Interviewer: The target is ester cyclase from Vibrio maritimus.
Target sequence: MTLNVIDNFYLRYFNAHPSERTSVVQEMLCSNVKWCVAHPINDLTGINDTETNFLQPLLNALPDIERRPQITMQGEHEGRLWINSTGYFVGTFSQPLFGIPSTGKTLYLRYSEMVCVENGQISESYLIPDFIDVMNQVGINPLRASLGHAGLVPAPATQDGLSRARY
Starting binder sequence: MTMEELIEIFDALAEESKGTVSADDKRVALRILLAMYASRDDDDDDDRSKLYFADAGFADDDDDKFDEVLDSYYDYYFS

Folding the sequences together gives this model.
């Protein structure tokens, strides 16, 4: 079974010699790619924007980063190929990541990603990494008022209204 | 992209993945997608973010915390 386009992209990009990484993105990303990542990175447009403002900062913070997909689905919707991928990035958190101070320990960064592929290239990526979880791992409380929110359920103090079954 | 658009695409992929991805895995993938989407934006002064991370441990508890967070968002959006 061959790798899908997004799994192959990350494998090639993370494992390429630094001098060859621009070649990888030029081959595998559409020139007008939309790369939408959660706050604070937000929407990036084009290969250079994506590399400069997402991929390189990620590799700088975790030089040994790996992407470990756990659940992957792909198919067509309205004539376009989509891939949904759920899993973790993992690496040694050795430099600050988007303003979050490093720990020197292993970081597991959960993600969900919806990717569109056109003509064998990634044309759109909607990547949602759990940066709030990273902040909590390093002991920084996120600002609540204007930066968004994470928890939407009551604390599990008395009644477990949550489905807590382990699978 | 809106949450409705994401769900429509997810639904299409889940249909095409019948027989290759289990129903439990589809539910987990959907819960994570919705949880992550809900955390990307907005604005609200609600203490819900405090509740979301009230039980957060260190990285060693990632799997347990991951499931707890997922269940929280799923219940919010589908209850």
């Amino acid at each position: 079974m061959t790798l899908n386009v997004i799994d192959n992209f990350y494998l090639r990009y993370f494992n390429a010699h630094p001098s060859e990484r621009t070649s990888v993105v030029q081959e595998m990303l559409c020139s007008n790619v939309k790369w939408c990542v959660a706050h604070p990175i937000n929407d990036l447009t084009g290969i250079n924007d994506t590399e400069t403002n997402f991929l390189q900062p990620l590799l700088n913070a975790l030089p040994d980063i790996e992407r470990r997909p756990q659940i992957t689905m792909q198919g067509e919707h309205e004539g376009r190929l989509w891939i949904n991928s759920t899993g973790y990035f993992v690496g040694t958190f050795s430099q600050p990541l988007f303003g979050i101070p490093s720990t020197g320990k292993t970081l597991y960064l959960r993600y969900s990603e919806m990717v569109c592929v056109e003509n064998g290239q990634i044309s759109e990526s909607y990547l949602i990494p759990d940066f709030i979880d990273v902040m909590n791992q390093v002991g920084i409380n996120p600002l609540r008022a204007s930066l968004g929110h994470a928890g939407l359920v009551p604390a599990p103090a008395t009644q477990d209204g949550l489905s807590r079954a382990r699978y | 992209m809106t949450m409705e658009e994401l769900i429509e695409i997810f639904d299409a992929l889940a249909e095409e993945s019948k027989g290759t991805v289990s129903a439990d895995d589809k539910r987990v993938a959907l819960r994570i997608l919705l949880a992550m989407y809900a955390s990307r934006d907005d604005d609200d002064d609600d203490d819900r973010s405090k509740l979301y991370f009230a039980d957060a441990g260190f990285a060693d508890d990632d799997d347990d915390k991951f499931d707890e967070v997922l269940d929280s968002y799923y219940d919010y959006y589908f209850s």
Every structure and every effect on binding discussed here is computed, not measured; the effects are inferred from how a structure prediction model scored the interface.
Trial 1 combines Leu33Tyr, Asp71Leu and Tyr73Pro. The binder's Leu33, on helix 2, lightly touches the target's Asn84, Ser112, Met114 and Ile128. On helix 4, Tyr73 rests on the target's Leu152, while Asp71 has no steady contact. Is this set likely to strengthen binding?

Designer: No, it probably weakens it. The starting design remains the best design so far. The model doesn't settle on a trustworthy pose for the variant, so there are no new contacts to read. One plausible reason is Tyr73Pro, since proline fits poorly inside a helix, but the three replacements came together and the blame can't be divided.

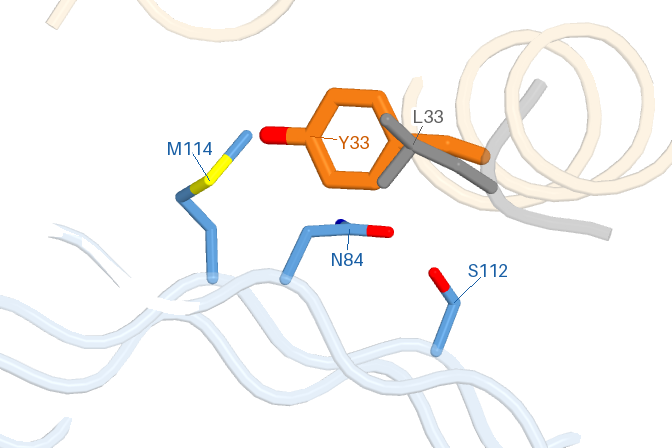
Close-up of Leu33Tyr beside the target's Asn84, Ser112 and Met114, with the old side chain in gray, the new one in orange and the target's residues in blue. Only one of the repeated predictions is pictured each time, with dashes for its possible hydrogen bonds; the text goes by what most predictions agree on, which may be fewer bonds.

Interviewer: For trial 2, I'm planning to introduce Leu6Met, Met36Leu and Ala59Asp. Leu6, on helix 1, sits against the target's Met114. Met36, on helix 2, covers the target's Arg110, Ile128 and Asp130. Ala59, in a loop, only grazes the target's Gln137. What happens to binding?

Designer: Binding is predicted to increase, so this variant becomes the best design so far and all three replacements are carried forward. Met6 keeps Met114 and adds the target's Tyr126. Leu36 gives up Arg110 but reaches Tyr111 and Ser112, while holding Ile128 and Asp130. Asp59 has no steady contact. The likely reason is a better nonpolar fit along helices 1 and 2, though no single replacement can be credited.

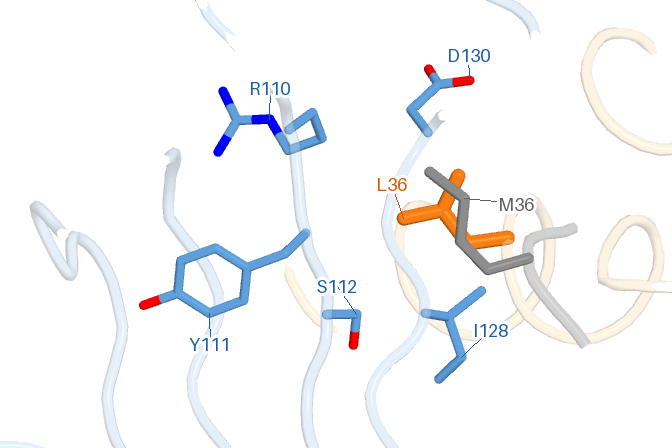
Close-up of Met36Leu beside the target's Arg110, Tyr111, Ser112, Ile128 and Asp130.

Interviewer: Trial 3 pairs Val21Ala with Asp67Glu. Val21 is in the loop after helix 1, against the target's Met73. Asp67 is on helix 4, with no steady target contact. Does this pair impair binding of this binder to the target?

Designer: Yes, binding is predicted to be badly impaired, and the best design so far stays as it was. Ala21 still meets Met73, and Glu67 touches nothing steadily. Alanine is smaller than valine, so it probably covers less of that methionine. That would explain some loss, but the contacts alone don't account for such a large one.

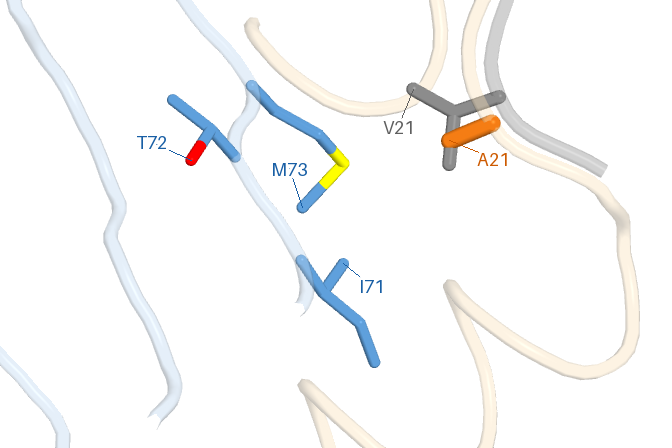
Close-up of Val21Ala beside the target's Ile71, Thr72 and Met73.

Interviewer: I'm tempted to drop trial 4, Tyr74Asn with Tyr77Leu, from the panel. Both tyrosines are on helix 4, and neither has a steady contact with the target. Would that mean missing a better binder?

Designer: No, it is predicted to bind about the same, and the best design so far is unchanged. Asn74 and Leu77 also lack steady contacts. Swapping large aromatic side chains for smaller ones probably matters little here because these positions don't meet the target.

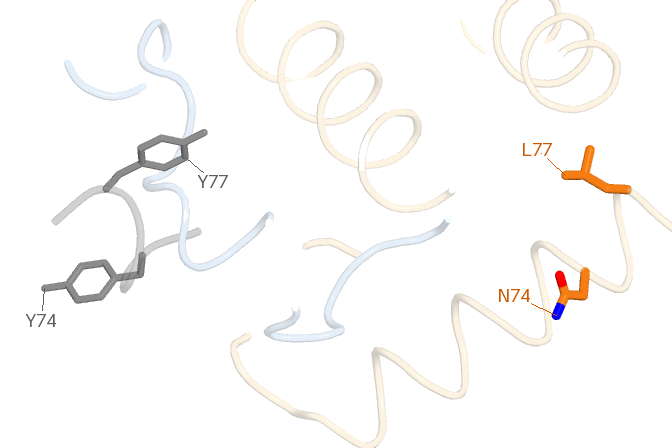
Close-up of Tyr77Leu and Tyr74Asn, with the old binder laid onto the new pose; no target residue is close enough to be drawn.

Interviewer: Trial 5 brings Lys26Glu and Leu51Val. Lys26, on helix 2, lightly touches the target's Met73. Leu51, on helix 3, brushes the target's Val153, Pro154 and Ala155. Is the pair likely to strengthen binding?

Designer: No, it probably weakens it, and neither replacement is kept. Glu26 has the same light touch on Met73, but Val51 no longer reaches the target steadily. Valine is shorter than leucine, which may explain that lost contact. Lys26Glu also reverses a charge, so the decline can't be pinned on either position.

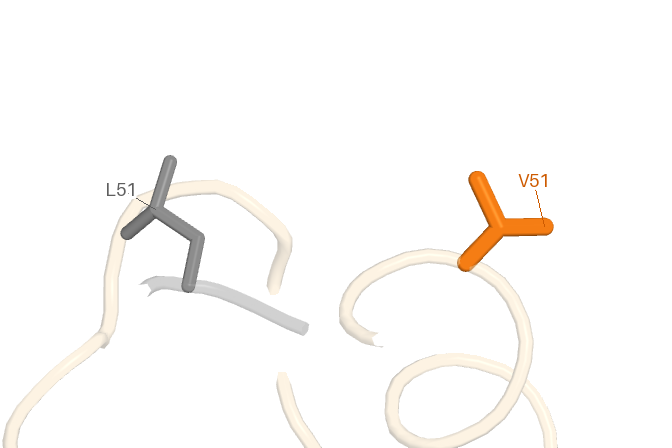
Close-up of Leu51Val, with the old binder laid onto the new pose; no target residue is close enough to be drawn.

Interviewer: In trial 6, I'm planning to introduce Ile9Asp and Leu13Gln, both on helix 1. Ile9 lies against the target's His77, Trp82 and Met114. Leu13 is surrounded by the target's Met73, Gln74, Gly75, Trp82, Ile83 and Asn84. What happens to binding?

Designer: Binding is predicted to decrease sharply, and the best design so far holds its place. The model offers no pose firm enough to show what the new side chains touch. The likely reason is polarity: a charged aspartate and a polar glutamine replace two nonpolar side chains where the target presents methionine, tryptophan and isoleucine. The two changes aren't separated here.

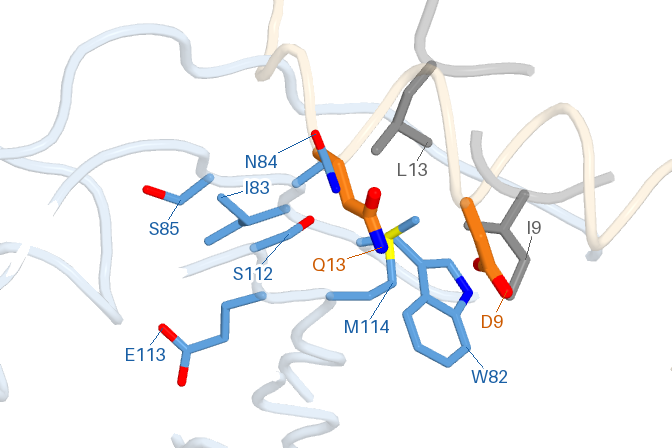
Close-up of Leu13Gln and Ile9Asp, with the variant laid onto the earlier design's pose, near the target's Trp82, Ile83, Asn84 and Met114.

Interviewer: Trial 7 has Leu13Lys, Asp25Leu and Phe78Trp. Leu13 has the same nonpolar surroundings as before. Asp25, at helix 2, touches the target's Ile71, and Phe78, near the end of helix 4, has no steady contact. Does this set impair binding of this binder to the target?

Designer: Yes, binding is predicted to be severely impaired, so nothing is carried forward. The binder takes up a different pose. Lys13 loses all steady contact, Leu25 lands on the target's Trp82 and Tyr126, and Trp78 meets Cys36, Val37, Ala38, Tyr126, Leu127 and Ile128. A positive charge probably suits Leu13's greasy site badly, and the contacts gained elsewhere don't make up for the change. Still, the three replacements act together.

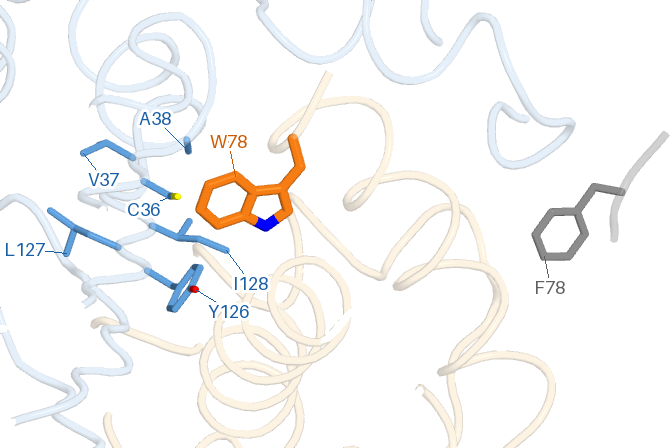
Close-up of Phe78Trp, with the old binder laid onto the new pose, beside the target's Cys36, Val37, Ala38, Tyr126, Leu127 and Ile128.

Interviewer: I'm tempted to drop trial 8, Asp41Glu with Phe78His, from the panel. Asp41 is in the loop after helix 2, lightly touching the target's His39 and Asn42. Phe78 has no steady contact. Would that mean missing a better binder?

Designer: No, it is predicted to bind about the same, and the best design so far stays put. Glu41 keeps the light touch on His39 but not on Asn42, and His78 still has no steady contact. Aspartate and glutamate carry the same negative charge, which probably helps explain why so little changes.

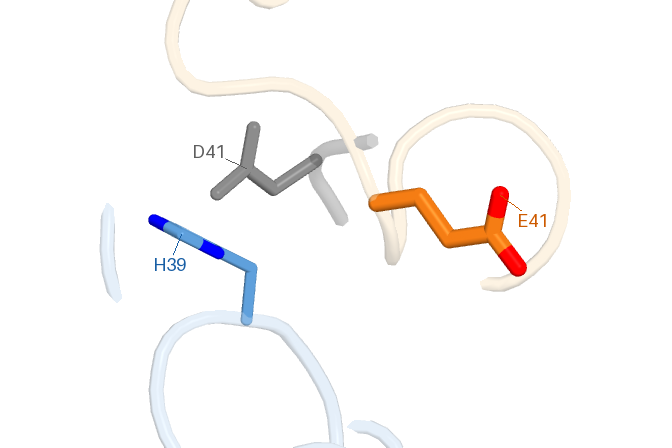
Close-up of Asp41Glu, with the old binder laid onto the new pose, beside the target's His39.

Interviewer: Trial 9 combines Thr20Lys and Asp45Pro. Both residues are in loops, Thr20 after helix 1 and Asp45 between helices 2 and 3, and neither has a steady contact with the target. Is the pair likely to strengthen binding?

Designer: Yes, likely. This variant is the new best design so far, with both replacements carried forward. Lys20 still has no steady contact, and Pro45 only grazes the target's Arg144. Proline is more rigid than aspartate and may steady the loop, but that is a guess. The contacts don't explain the predicted gain or show which replacement matters.

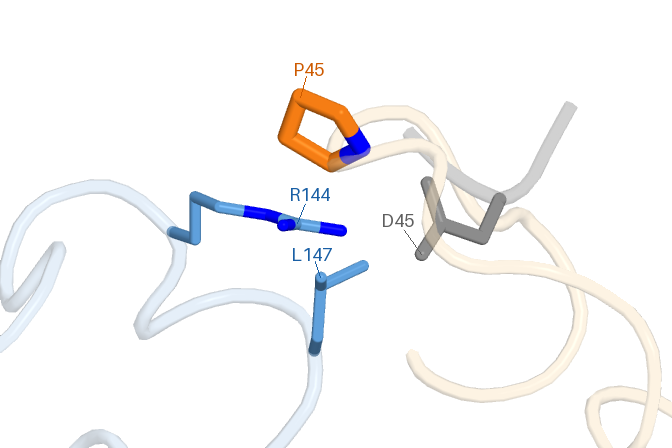
Close-up of Asp45Pro, with the old binder laid onto the new pose, beside the target's Arg144 and Leu147.

Interviewer: For trial 10, I'm planning to introduce Leu13Ala, Ile32Val and Ser39Glu. Leu13 still fills its site between Met73 and Trp82. Ile32, on helix 2, lies against the target's Thr86 and Arg110, and Ser39, at that helix's end, has no steady contact. What happens to binding?

Designer: Binding is predicted to decrease by a large margin, and the previous best remains. Ala13 keeps only Met73 and Gln74. Val32 holds both of its partners, while Glu39 comes near the target's Asp130, a like charge. Elsewhere, Met6 loses Tyr126 and Phe10 loses Asn84. The small alanine probably leaves Leu13's site underfilled, although the unfavorable charge at Glu39 may add to the loss.

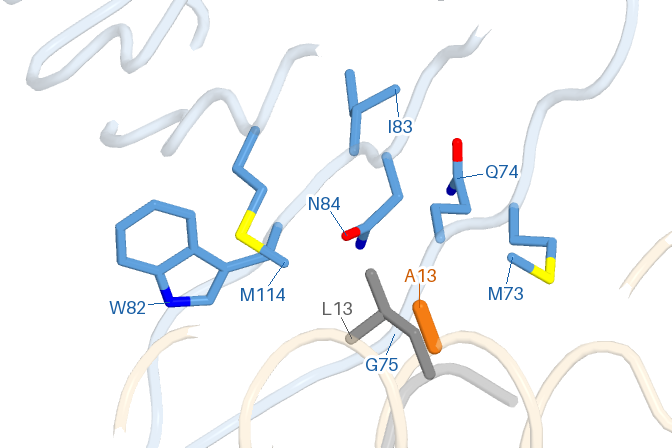
Close-up of Leu13Ala beside the target's Met73, Gln74, Gly75, Trp82, Ile83, Asn84 and Met114.

Interviewer: Trial 11 goes the other way in size at that site, with Leu13Trp, alongside Glu8Phe and Asp43Glu. Glu8, on helix 1, lightly touches the target's His77, and Asp43, in a loop, lightly touches His39. Does this set impair binding of this binder to the target?

Designer: Yes, binding is predicted to be heavily impaired, and the best design so far is unchanged. The pose is too uncertain to say what the new side chains meet. Tryptophan is much bulkier than leucine and may not fit the space Leu13 occupies. Glu8Phe adds bulk nearby, so the cause remains shared.

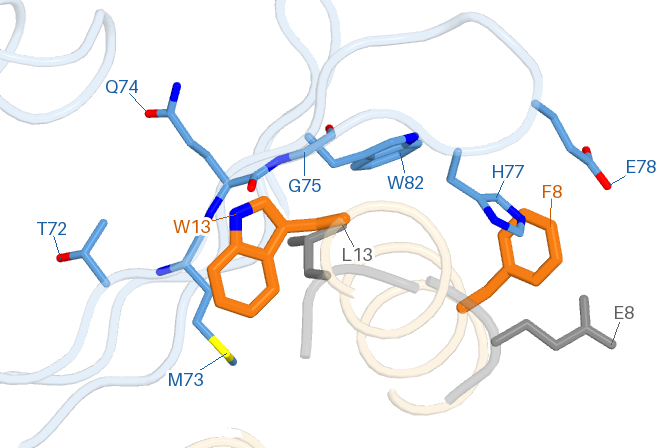
Close-up of Leu13Trp and Glu8Phe, with the variant laid onto the earlier design's pose, near the target's Met73, Gln74, Gly75, His77 and Trp82.

Interviewer: I'm tempted to drop trial 12 from the panel: Leu13Ala with Lys50Ala and Ala54Leu. Leu13 has its usual neighbors, while Lys50 and Ala54, both on helix 3, have no steady target contact. Would that mean missing a better binder?

Designer: No, drop it; binding is predicted to decline. Ala13 again keeps only Met73 and Gln74, and the helix 3 replacements stay clear of the target. Met6 loses Tyr126, Phe10 loses Asn84 and Ala12 loses His77. Reduced nonpolar contact at position 13 is the likeliest reason, because the other two changed residues don't touch the target before or after.

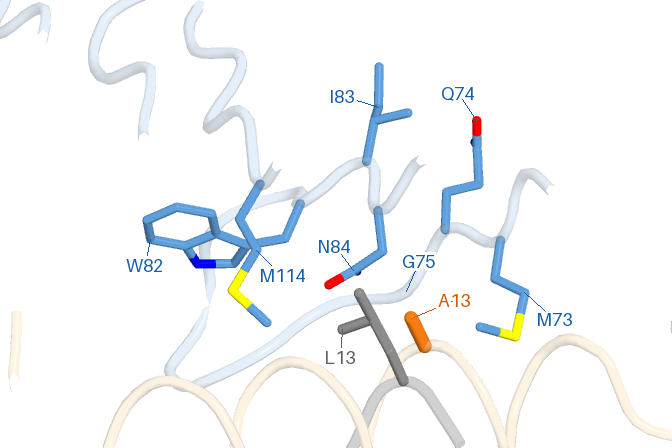
Close-up of Leu13Ala in trial 12, beside the target's Met73, Gln74, Gly75, Trp82, Ile83, Asn84 and Met114.

Interviewer: Trial 13 sets Leu13Ala beside Asp43Gly and Phe66Leu. Asp43 has its light touch on the target's His39, and Phe66, on helix 4, has no steady contact in the best design so far. Is this set likely to strengthen binding?

Designer: No, it probably weakens it, and the set is left behind. Ala13 is down to Met73 and Gln74, Gly43 loses His39, and Leu66 remains without a steady partner. Leu33 gains the target's Met114, but Met6, Phe10 and Ala12 lose contacts. Alanine's small size is again the likely reason, with some doubt because Asp43Gly also removes a side chain.

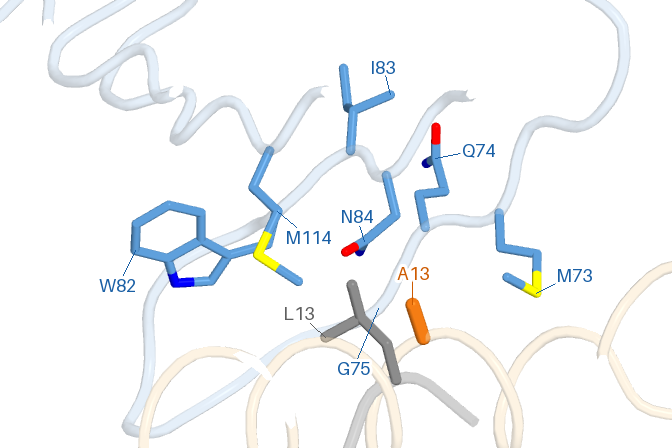
Close-up of Leu13Ala in trial 13, beside the target's Met73, Gln74, Gly75, Trp82, Ile83, Asn84 and Met114.

Interviewer: In trial 14, I'm planning to introduce Ile9Arg, Ser17Val and Asp59Val. Ile9 lies against the target's His77, Trp82 and Met114. Ser17, farther along helix 1, touches Met73, and Asp59, in a loop, has no steady contact. What happens to binding?

Designer: Binding is predicted to decrease greatly, so the best design so far stands. No dependable pose emerges, and the new contacts stay unknown. A long, positively charged arginine probably fits poorly where isoleucine meets tryptophan and methionine. The other two replacements may contribute as well.

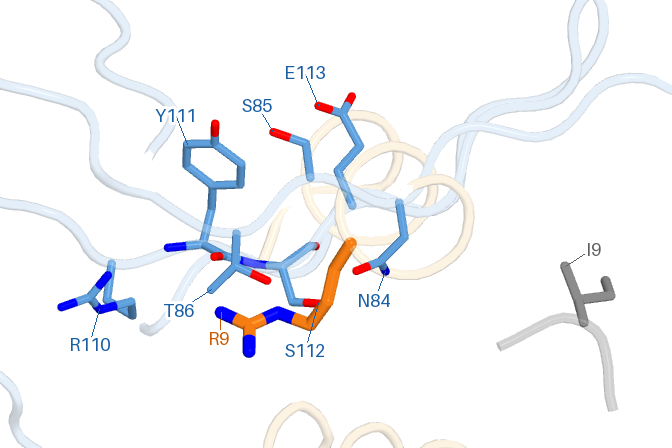
Close-up of Ile9Arg, with the variant laid onto the earlier design's pose, near the target's Asn84, Ser85, Thr86, Arg110, Tyr111 and Ser112.

Interviewer: Trial 15 has Leu13Ala, Asp24Ala and Asp43Gly. Asp24, on helix 2, lightly touches the target's Arg164, and Asp43 lightly touches His39. Does this set impair binding of this binder to the target?

Designer: Yes, binding is predicted to be impaired, and nothing is kept. Ala13 holds Met73, Gln74 and Asn84 but loses the rest, including Trp82. Ala24 and Gly43 lose their light contacts. The shrunken side chain at position 13 probably matters, but Asp24Ala also removes a negative charge near a positive arginine, so the causes stay mixed.

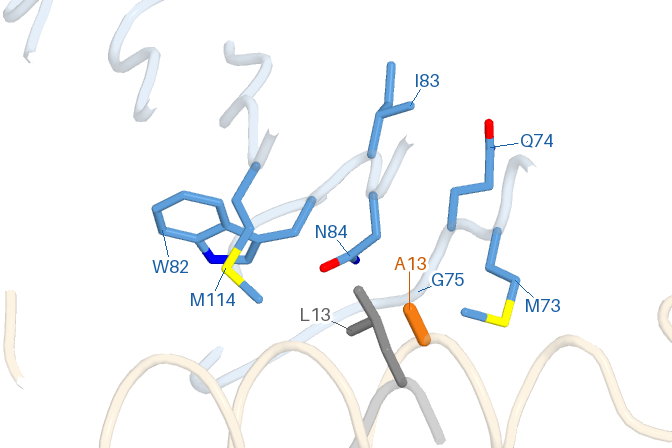
Close-up of Leu13Ala in trial 15, beside the target's Met73, Gln74, Gly75, Trp82, Ile83, Asn84 and Met114.

Interviewer: I'm tempted to drop trial 16 from the panel: Leu13Met, Val28His and Lys50Val. Leu13 keeps its familiar neighbors, Val28, on helix 2, rests on the target's Ile71, and Lys50 has no steady contact. Would that mean missing a better binder?

Designer: No, drop it; binding is predicted to decline. Yet Met13 keeps every one of leucine's partners and adds Met114, His28 still meets Ile71, and Val50 touches nothing steadily. The contacts therefore don't explain the result. Histidine is more polar than valine and may suit Ile71 less well, but that is only a possibility.

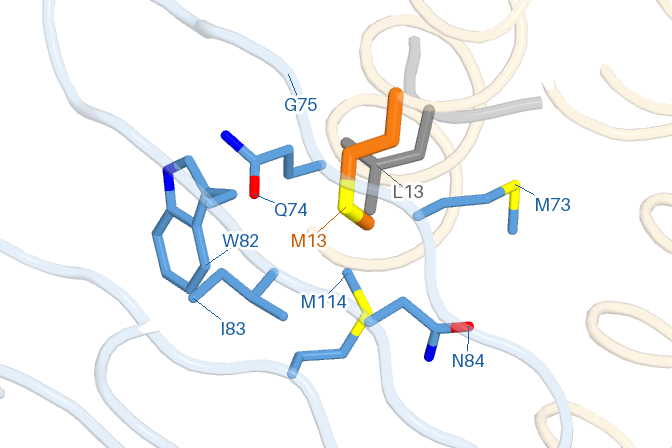
Close-up of Leu13Met beside the target's Met73, Gln74, Gly75, Trp82, Ile83, Asn84 and Met114.

Interviewer: Trial 17 pairs Glu16Ala with Ala54Leu. Glu16, on helix 1, touches the target's Gly75, and its side chain hydrogen-bonds to the backbone of Glu76. Ala54, on helix 3, has no steady contact. Is the pair likely to strengthen binding?

Designer: No, probably neutral, and the best design so far is retained. Ala16 can't form that side-chain hydrogen bond and only lightly touches Gln74 and Gly75. Leu54 picks up a light contact with Asp130. The lost hydrogen bond may contribute little, or Leu54 may offset it; the pair doesn't tell us which.

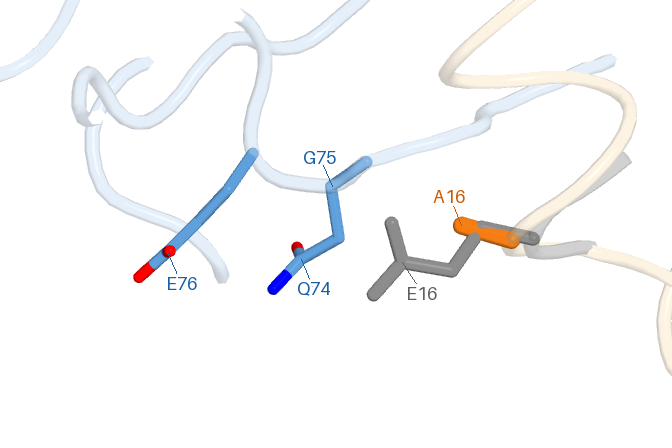
Close-up of Glu16Ala beside the target's Gln74, Gly75 and Glu76.

Interviewer: Which design comes out best overall?

Designer: The one from trial 9, which carries Leu6Met, Met36Leu, Ala59Asp, Thr20Lys and Asp45Pro. It is predicted to bind far better than the starting design, though whether it really binds is unknown.
Final binder sequence: MTMEEMIEIFDALAEESKGKVSADDKRVALRILLALYASRDDDDPDDRSKLYFADAGFDDDDDDKFDEVLDSYYDYYFS

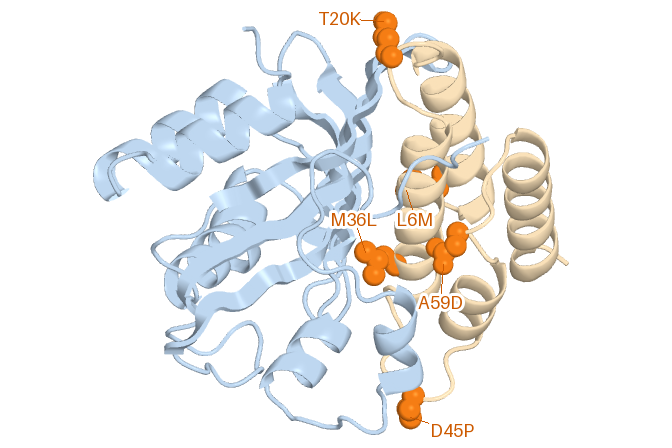
The whole final complex, with the target in pale blue, the binder in pale orange, and the side chains that differ from the start shown as orange spheres.

Interviewer: What does this target want from a binder?

Designer: The predictions favor a nonpolar face on helices 1 and 2. Leu13 is the center of it, among the target's Met73, Trp82 and Ile83. Alanine, methionine, glutamine, lysine and tryptophan there all came with weaker predicted binding, always alongside other replacements, so leucine is the safest choice. Ile9, against His77, Trp82 and Met114, should also stay nonpolar; the sets with aspartate or arginine fared much worse.

Around them, Met6 meets Met114 and Tyr126, and Phe10 meets Met73 and Asn84. Val21 covers Met73, and trimming it to alanine accompanied a large predicted loss. On helix 2, Val28 and Ala29 meet Ile71, Ile32 meets Thr86 and Arg110, and Leu36 meets Tyr111, Ile128 and Asp130. These positions suit medium-sized nonpolar side chains, though most were tested only in combination or not at all.

Avoid putting charge into the nonpolar center, and be wary of adding an acid near the target's Asp130. Positions 74 and 77 look tolerant, as does Glu16, with the doubt that Ala54Leu came along with its replacement. Finally, the helpful loop pair, Thr20Lys and Asp45Pro, is a reminder that a predicted gain can appear without any clear new contact to explain it.